# A Helical Minibinder for a YkvA Family Protein

A tyrosine stood out on the target, a YkvA family protein from Bacteroidaceae. Its ring and hydroxyl followed a helical stretch rich in alanine and glycine, with a proline-rich segment just beyond. Every structure and outcome described here came from computational prediction, and none was tested experimentally.

Target sequence: MDNSKYNSSYSEKGLWEKIAKYAKKTGRGVVVNALKLYYAMALGVATPAQVAAIIGALGYFISPIDAVPDVLPGGLADDGGVLTLAVATLACCSDPKVVEAANAKASEWFD

Starting binder, 81 residues: QNYSLEQLENQLKGLKIMKSKAEDDAEEYEEKIAELKEEGDSEDNLKKIALLKKYLKPANNFISSLDYFIKETEKEIKALQ

In silico complex, binder last:
């Protein structure tokens, strides 16, 4: 997957680490949405423009979540809402193969 | 892939909403950075500024990705009209 030109904050290692944290907190919906975005790219369903948006959204999601500055009383910018909106916006995320892969992978953490 | 006009218009709307949210976050982070710089260069303030810059970078990268896709979506809509 060639994604370096769109977002230096995105990495597969960072994605899996963030997903593991959400899985511990019973954040199934956020995990499934992150996986839908990932599998839309990995299964080749996403167009180049959709890949750019997915990499941006995932990079934004992966950004450091452990520190909330005292001056940001709302906390981190959107723990999973960006992913929810991205999945709702991008038709590639509704592809049956993508949905099936995302749910099967999520089951490894939740079932 | 051949999306309908309705699908493309819904996509454009969603892309613009995501962009607006990322822009609001970036503006908030920039405002907090400016406030901390005015308070002085204490070690605590410099750490907070560095953290805010780490949040600002992915927000700006996301905005750039969304701008690209918005332009591509607008071209596709125009081609169907």
């Amino acid at each position: 997957m060639d994604n370096s030109k769109y977002n230096s904050s995105y990495s597969e290692k960072g994605l899996w680490e963030k997903i593991a944290k959400y899985a511990k907190k019973t954040g199934r919906g956020v995990v499934v949405n992150a996986l839908k975005l990932y599998y839309a790219m990995a299964l080749g369903v996403a167009t180049p423009a959709q890949v750019a948006a997915i990499i941006g959204a995932l990079g934004y999601f992966i950004s450091p979540i452990d520190a909330v500055p005292d001056v940001l009383p709302g906390g981190l910018a959107d723990d999973g809402g960006v992913l929810t909106l991205a999945v709702a916006t991008l038709a590639c995320c509704s592809d049956p193969k993508v949905v099936e892969a995302a749910n099967a992978k999520a089951s490894e953490w939740f079932d | 892939q051949n999306y309908s006009l309705e699908q493309l218009e819904n996509q454009l709307k969603g892309l613009k909403i995501m962009k607006s949210k990322a822009e609001d976050d970036a503006e908030e982070y920039e405002e907090k950075i400016a406030e901390l710089k005015e308070e002085g260069d204490s070690e605590d303030n410099l750490k907070k500024i560095a953290l805010l810059k780490k949040y600002l970078k992915p927000a700006n990268n996301f905005i750039s990705s969304l701008d690209y896709f918005i332009k591509e979506t607008e071209k596709e809509i125009k081609a169907l009209q």

The binder laid two helices across the site, and both met that tyrosine, target Tyr60. Each mutant was built on the incumbent, the best design so far, and compared with it. All swaps were in the binder, and residues belong to the binder unless marked as the target's.

## 1. Positions 18 and 65

Swapping methionine 18 to leucine and serine 65 to leucine was predicted to weaken binding. On the first helix, Met18 had covered target Leu85, Ala86 and Thr89; leucine traded Thr89 for Val82. On the second, Leu65 reached target Tyr6 but could not replace serine's hydrogen bond to the backbone of target Ala52. Either swap could have been responsible, and both were dropped.

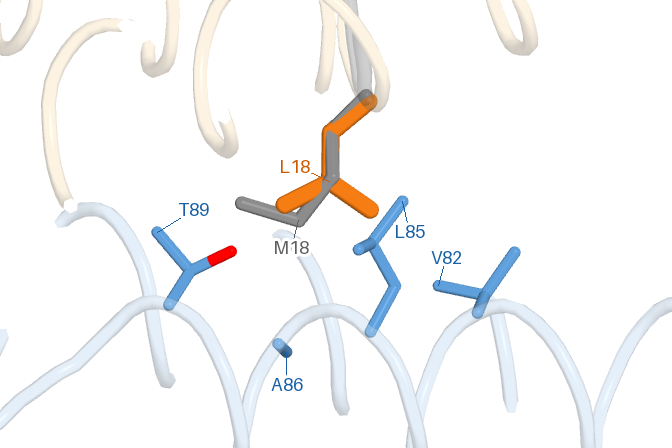
Methionine 18 to leucine near target Val82, Leu85, Ala86 and Thr89, with the old side chain gray, the new one orange and target residues blue. Throughout, dashed lines are the polar contacts of just the one model drawn; the discussion ignores those that don't recur across predictions.

## 2. Position 62

Phenylalanine 62 to leucine left predicted binding essentially unchanged. From the second helix, both side chains rested against target Gly56, Ala57, Tyr60 and Val82, suggesting that this shallow patch accepted aliphatic and aromatic groups alike. The incumbent kept phenylalanine.

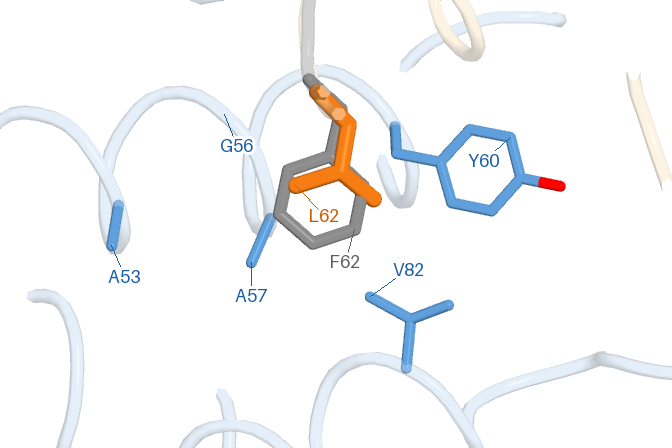
Phenylalanine 62 to leucine beside target Gly56, Ala57, Tyr60 and Val82.

## 3. Positions 51 and 58

Leucine 51 to methionine with proline 58 to alanine was computed to be favorable. Leu51 had made no lasting contact, whereas the longer methionine reached target Asp66, Ala67 and Val71. Ala58 lost proline's contact with target Ser63 but stayed against Tyr60, and its backbone NH may have steadied the second helix. The contributions could not be separated, and both swaps entered the incumbent.

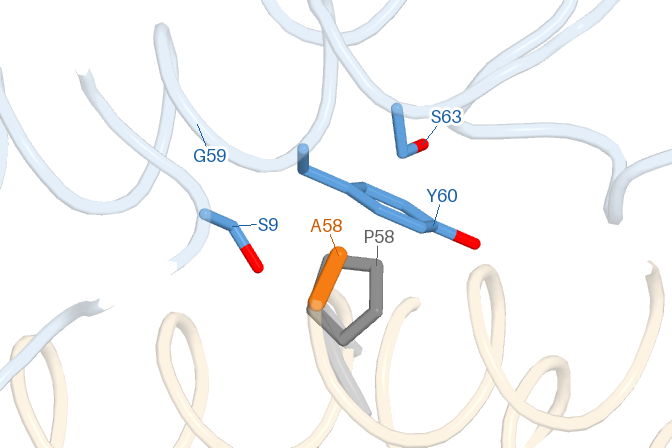
Proline 58 to alanine near target Gly59, Tyr60 and Ser63.

## 4. Positions 61 and 69

Asparagine 61 to threonine with phenylalanine 69 to tryptophan was predicted to weaken binding sharply. Threonine lost asparagine's hydrogen bond to target Asn7. Tryptophan kept target Ala49, Ala53 and Leu90 but lost Gln50, while nearby Ser65 and Tyr68 also gave up packing. The larger ring may have propped the helix away from the target, although threonine could have shared the blame. Neither was retained.

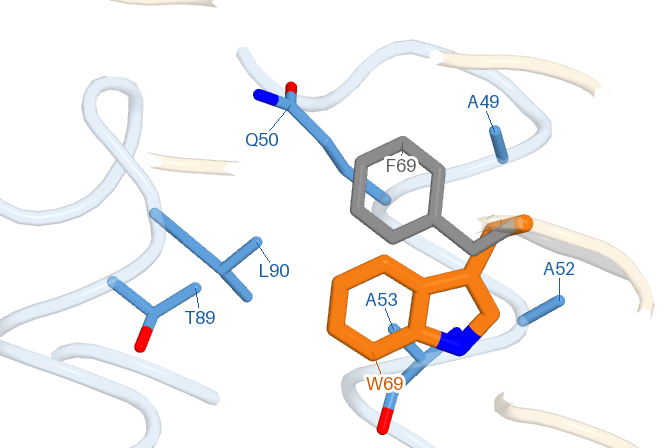
Phenylalanine 69 to tryptophan among target Ala49, Gln50, Ala53 and Leu90.

## 5. Positions 55 and 65

The mutant combining tyrosine 55 to alanine and serine 65 to alanine was predicted to bind better. Tyr55 had spread over target Ser63, Pro64, Ile65 and Pro73, hydrogen bonding to the Pro64 backbone; alanine touched only Ile65. Ala65 stayed on target Ala52 without serine's hydrogen bond. Meanwhile Tyr29 gained target Ile65, and Met51 gained target Pro64 and Val68. Smaller side chains perhaps let their neighbors settle closer. Both alanines were carried forward.

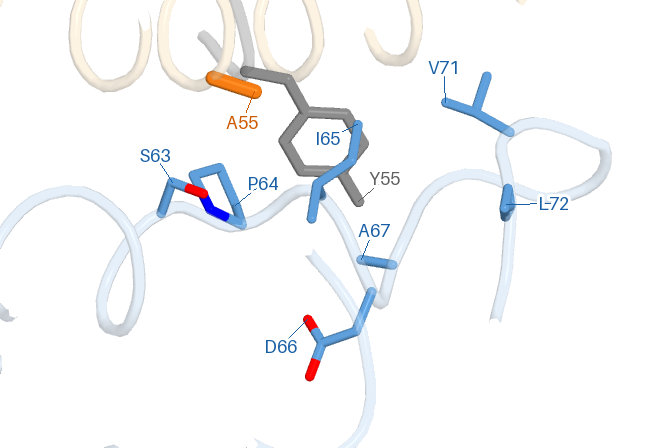
Tyrosine 55 to alanine beside target Ser63, Pro64 and Ile65.

## 6. Position 55

Alanine 55 to leucine was computed to be unfavorable. Leucine met target Ser63 and Pro64 instead of Ile65, and Tyr29, Leu52 and Lys54 lost their respective contacts with target Ile65, Val68 and Pro64. Bulk here appeared to disturb the surrounding packing, consistent with the earlier removal of tyrosine. Alanine stayed.

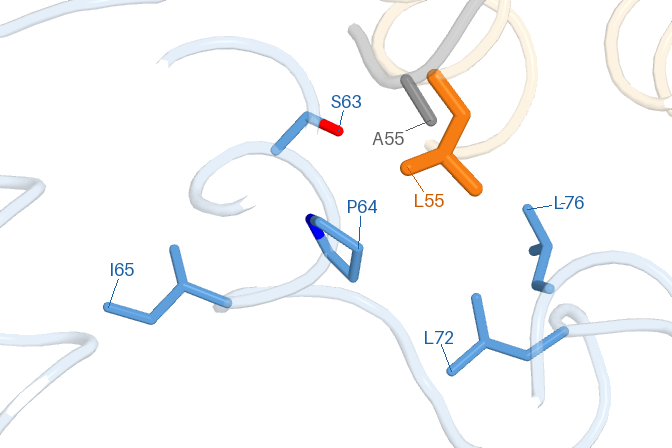
Alanine 55 to leucine beside target Ser63, Pro64 and Ile65.

## 7. Positions 21 and 62

With lysine 21 to phenylalanine and phenylalanine 62 to glutamine, the mutant was predicted to bind far worse. Lys21 had lain along target Leu76 and Leu85, and Phe62 on the patch beside target Tyr60, but the new complex could not be modelled reliably. A polar amide on that nonpolar patch was a plausible cause, as was a rigid ring at position 21. The pair was discarded.

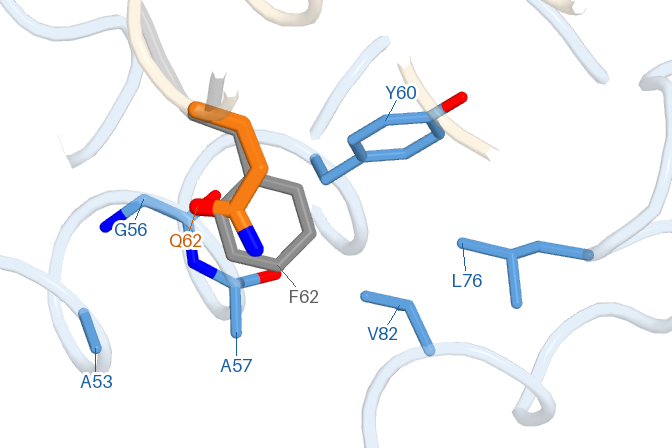
Phenylalanine 62 to glutamine near target Gly56, Ala57, Tyr60 and Val82.

## 8. Positions 21 and 43

Lysine 21 to methionine with glutamate 43 to lysine made little difference to predicted binding. Methionine kept target Leu76 and Leu85 and added Gly75, suggesting that lysine had served mainly as a flexible hydrocarbon chain. Position 43 had no persistent target contact with either charge. The incumbent stood.

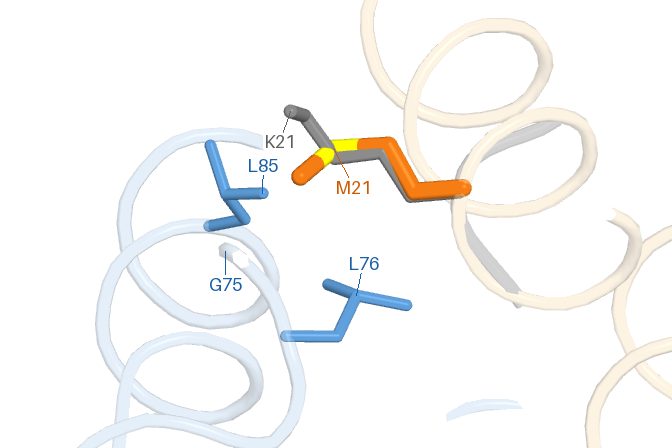
Lysine 21 to methionine against target Gly75, Leu76 and Leu85.

## 9. Positions 3 and 62

Tyrosine 3 to phenylalanine with phenylalanine 62 to glycine was computed to be strongly unfavorable. In the N-terminal loop, phenylalanine lost tyrosine's hydrogen bond to target Gln50 and its packing on target Ala91. Gly62 only grazed target Gly56 and Tyr60. The binder shifted, drawing Leu15 and Met18 off target Thr89. Uncovering the nonpolar patch probably mattered, though the missing hydroxyl may also have contributed. Both swaps were dropped.

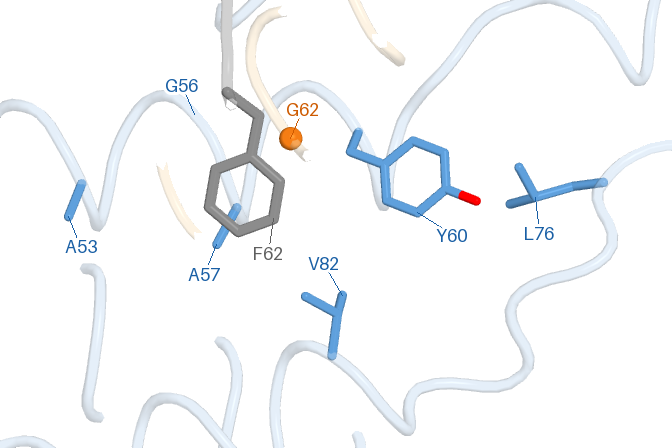
Phenylalanine 62 to glycine near target Gly56, Ala57, Tyr60 and Val82.

## 10. Positions 29 and 72

Predicted binding held steady after tyrosine 29 to phenylalanine and glutamate 72 to threonine. The ring on the first helix still packed against target Tyr60 and Ile65, although the hydrogen bond to Tyr60 and the contact with target Val71 vanished. The hydroxyl thus seemed dispensable. Either residue at 72 merely brushed target Ala49. Neither swap was adopted.

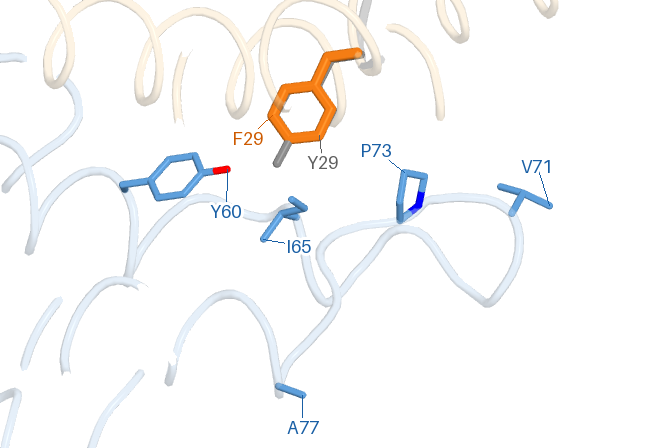
Tyrosine 29 to phenylalanine near target Tyr60, Ile65 and Val71.

## 11. Positions 59 and 68

Alanine 59 to tryptophan with tyrosine 68 to methionine was predicted to weaken binding severely. Tryptophan still met target Tyr60, but methionine abandoned tyrosine's contacts with target Ala49 and Ala52. The binder moved, Lys21 left target Leu76 and Leu85, and Tyr29 lost its hydrogen bond to target Tyr60. Crowding at 59, lost packing at 68, or both could explain the result. The incumbent remained.

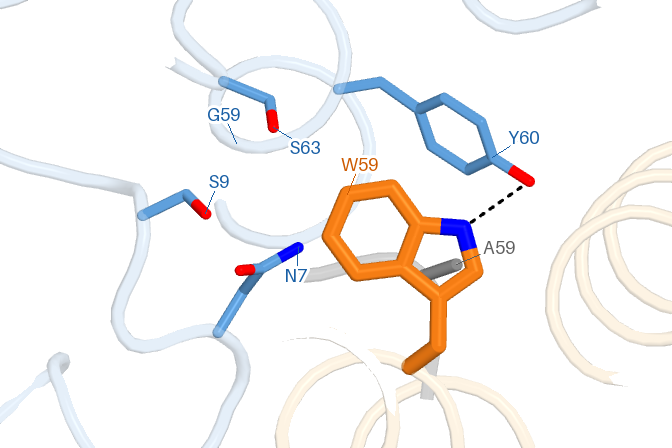
Alanine 59 to tryptophan beside target Gly59, Tyr60 and Ser63.

## 12. Positions 14 and 18

The mutant carrying glycine 14 to histidine and methionine 18 to tyrosine was predicted to bind worse. Glycine had skimmed target Thr89; histidine lay on target Leu85. Tyr18 exchanged target Ala86 and Thr89 for Leu76, Asp78, Gly81 and Val82, hydrogen bonding to the Val82 backbone. However, the binder was displaced, and Tyr3, Leu15 and Lys21 lost interactions. The new contacts apparently did not repay that disruption, and neither swap was kept.

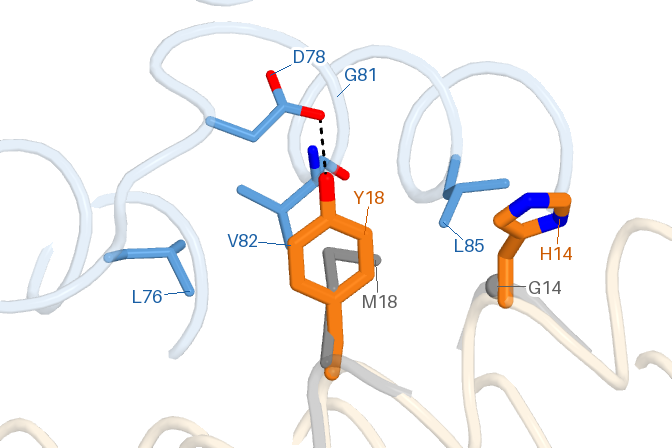
Methionine 18 to tyrosine and glycine 14 to histidine near target Leu76, Val82 and Leu85, with the old binder superposed on the new pose.

## 13. Position 69

Phenylalanine 69 to alanine was predicted to strengthen binding. The ring had contacted target Ala49, Gln50, Ala53 and Leu90; alanine retained only Ala49. In exchange, Tyr3 packed against target Gln50, Gln11 hydrogen bonded to that same residue, and Asn10 bonded to the backbone of target Ala88. The ring had probably obstructed the binder's N-terminal region, a reading that also fitted the tryptophan mutant. Ala69 joined the incumbent.

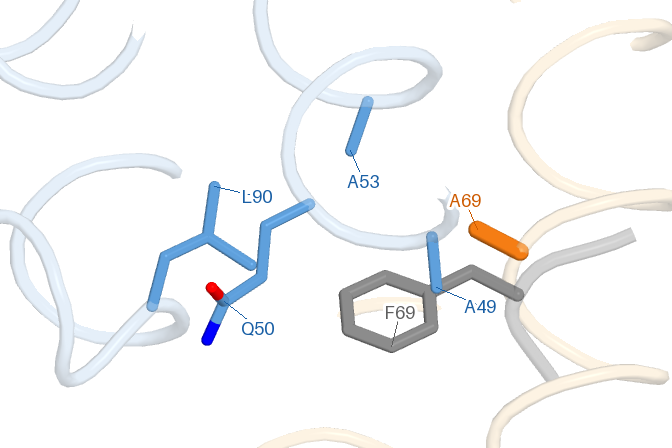
Phenylalanine 69 to alanine among target Ala49, Gln50, Ala53 and Leu90.

## 14. Position 28

Glutamate 28 to alanine was computed to be neutral. On the first helix, glutamate had touched target Leu72 and hydrogen bonded to its backbone. Alanine kept only the packing, while Asp25 and Tyr29 also reached that leucine. The bond seemed to contribute little, and the incumbent was unchanged.

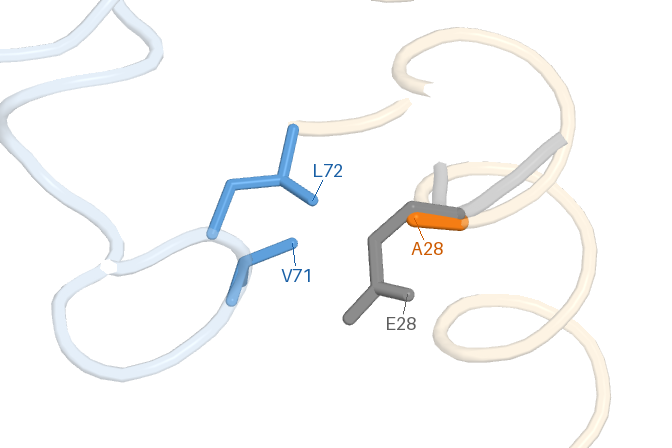
Glutamate 28 to alanine beside target Val71 and Leu72.

## 15. Position 28

Glutamate 28 to serine had no appreciable effect on predicted binding. The short side chain made no lasting target contact, so even packing on target Leu72 appeared optional here. Serine was not carried forward.

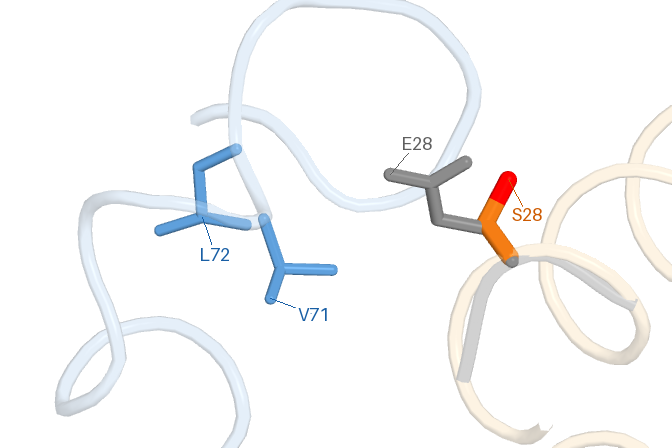
Glutamate 28 to serine near target Val71 and Leu72.

## 16. Positions 28 and 57

With glutamate 28 to aspartate and lysine 57 to methionine, the mutant was predicted to bind about as well as the incumbent. Aspartate kept the charge but lost target Leu72. Lys57 had only grazed target Ser8 and Ser9, and methionine grazed Ser9. Lys48 gained a salt bridge to target Asp70, with no evident net benefit. Both swaps were set aside.

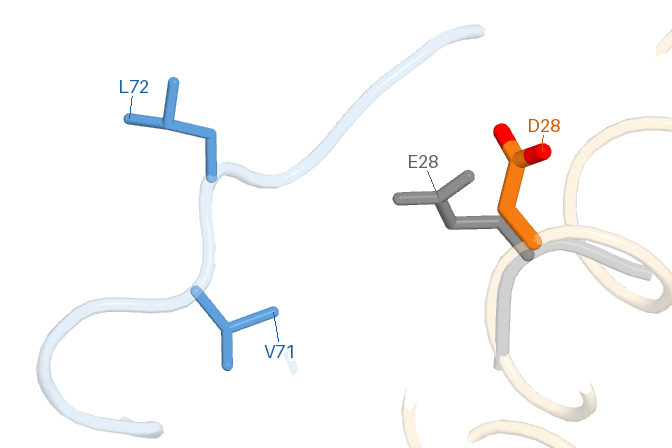
Glutamate 28 to aspartate near target Val71 and Leu72.

## 17. Positions 28 and 51

Glutamate 28 to phenylalanine with methionine 51 to leucine left predicted binding roughly level. Phenylalanine replaced the hydrogen bond with broader packing on target Val71, Leu72 and Pro73. Leucine kept target Pro64 and Val68 but lost Ala67. Opposing effects might have cancelled, but the result cautioned against crediting methionine alone for the gain in the third mutant. The incumbent stayed.

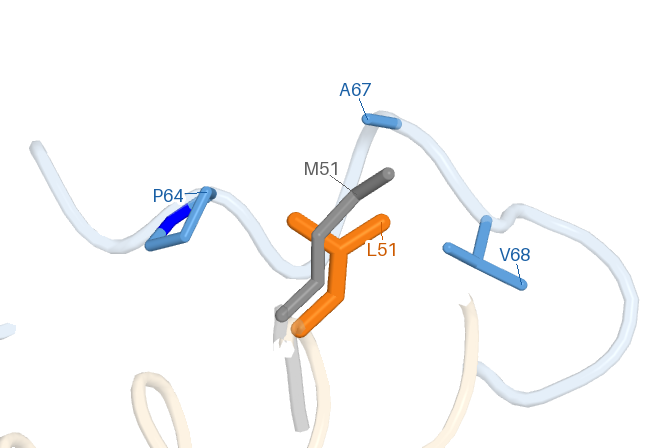
Methionine 51 to leucine beside target Pro64, Ala67 and Val68.

## The final design

The thirteenth mutant was the best overall, with a confidently modelled interface and far better predicted binding than the start. It carried methionine at 51 and alanine at 55, 58, 65 and 69, all on the second helix.

Final binder: QNYSLEQLENQLKGLKIMKSKAEDDAEEYEEKIAELKEEGDSEDNLKKIAMLKKALKAANNFISALDYAIKETEKEIKALQ

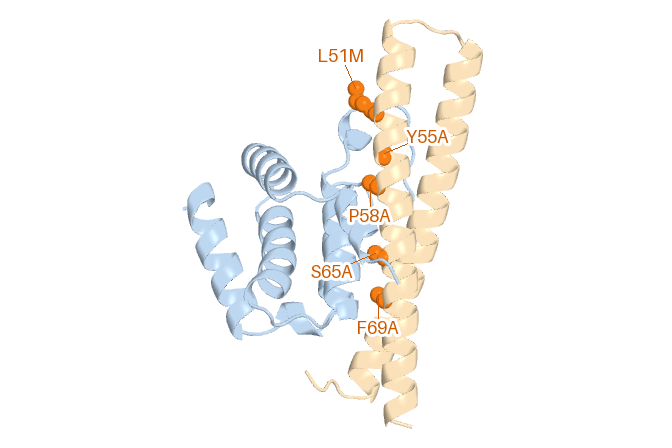
The final complex, with the target pale blue, the binder pale orange and side chains that differ from the start as orange spheres.

## What the target wanted

The predictions favored a substantial nonpolar side chain, phenylalanine or leucine, at binder position 62, over target Gly56, Ala57, Tyr60 and Val82. Asp25, Tyr29, Ala58 and Ala59 further enclosed target Tyr60, and phenylalanine also served at 29. Target Leu85 was best met by methionine at 18 and a long, flexible chain at 21. Methionine or leucine suited 51, against target Pro64 and Val68, while Tyr3, Asn10 and Gln11 supplied hydrogen bonds to target Gln50 and Ala88.

Elsewhere the predictions favored small side chains. Single swaps supported alanine at 55 and 69; support at 58, 59 and 65 came only from paired swaps. Position 28 tolerated every replacement tried. The clearest thing to avoid was bulk at 55 or 69. Less certainly, the predictions also argued against glycine or a polar group at 62, and against large rings at 14, 18, 21 or 59.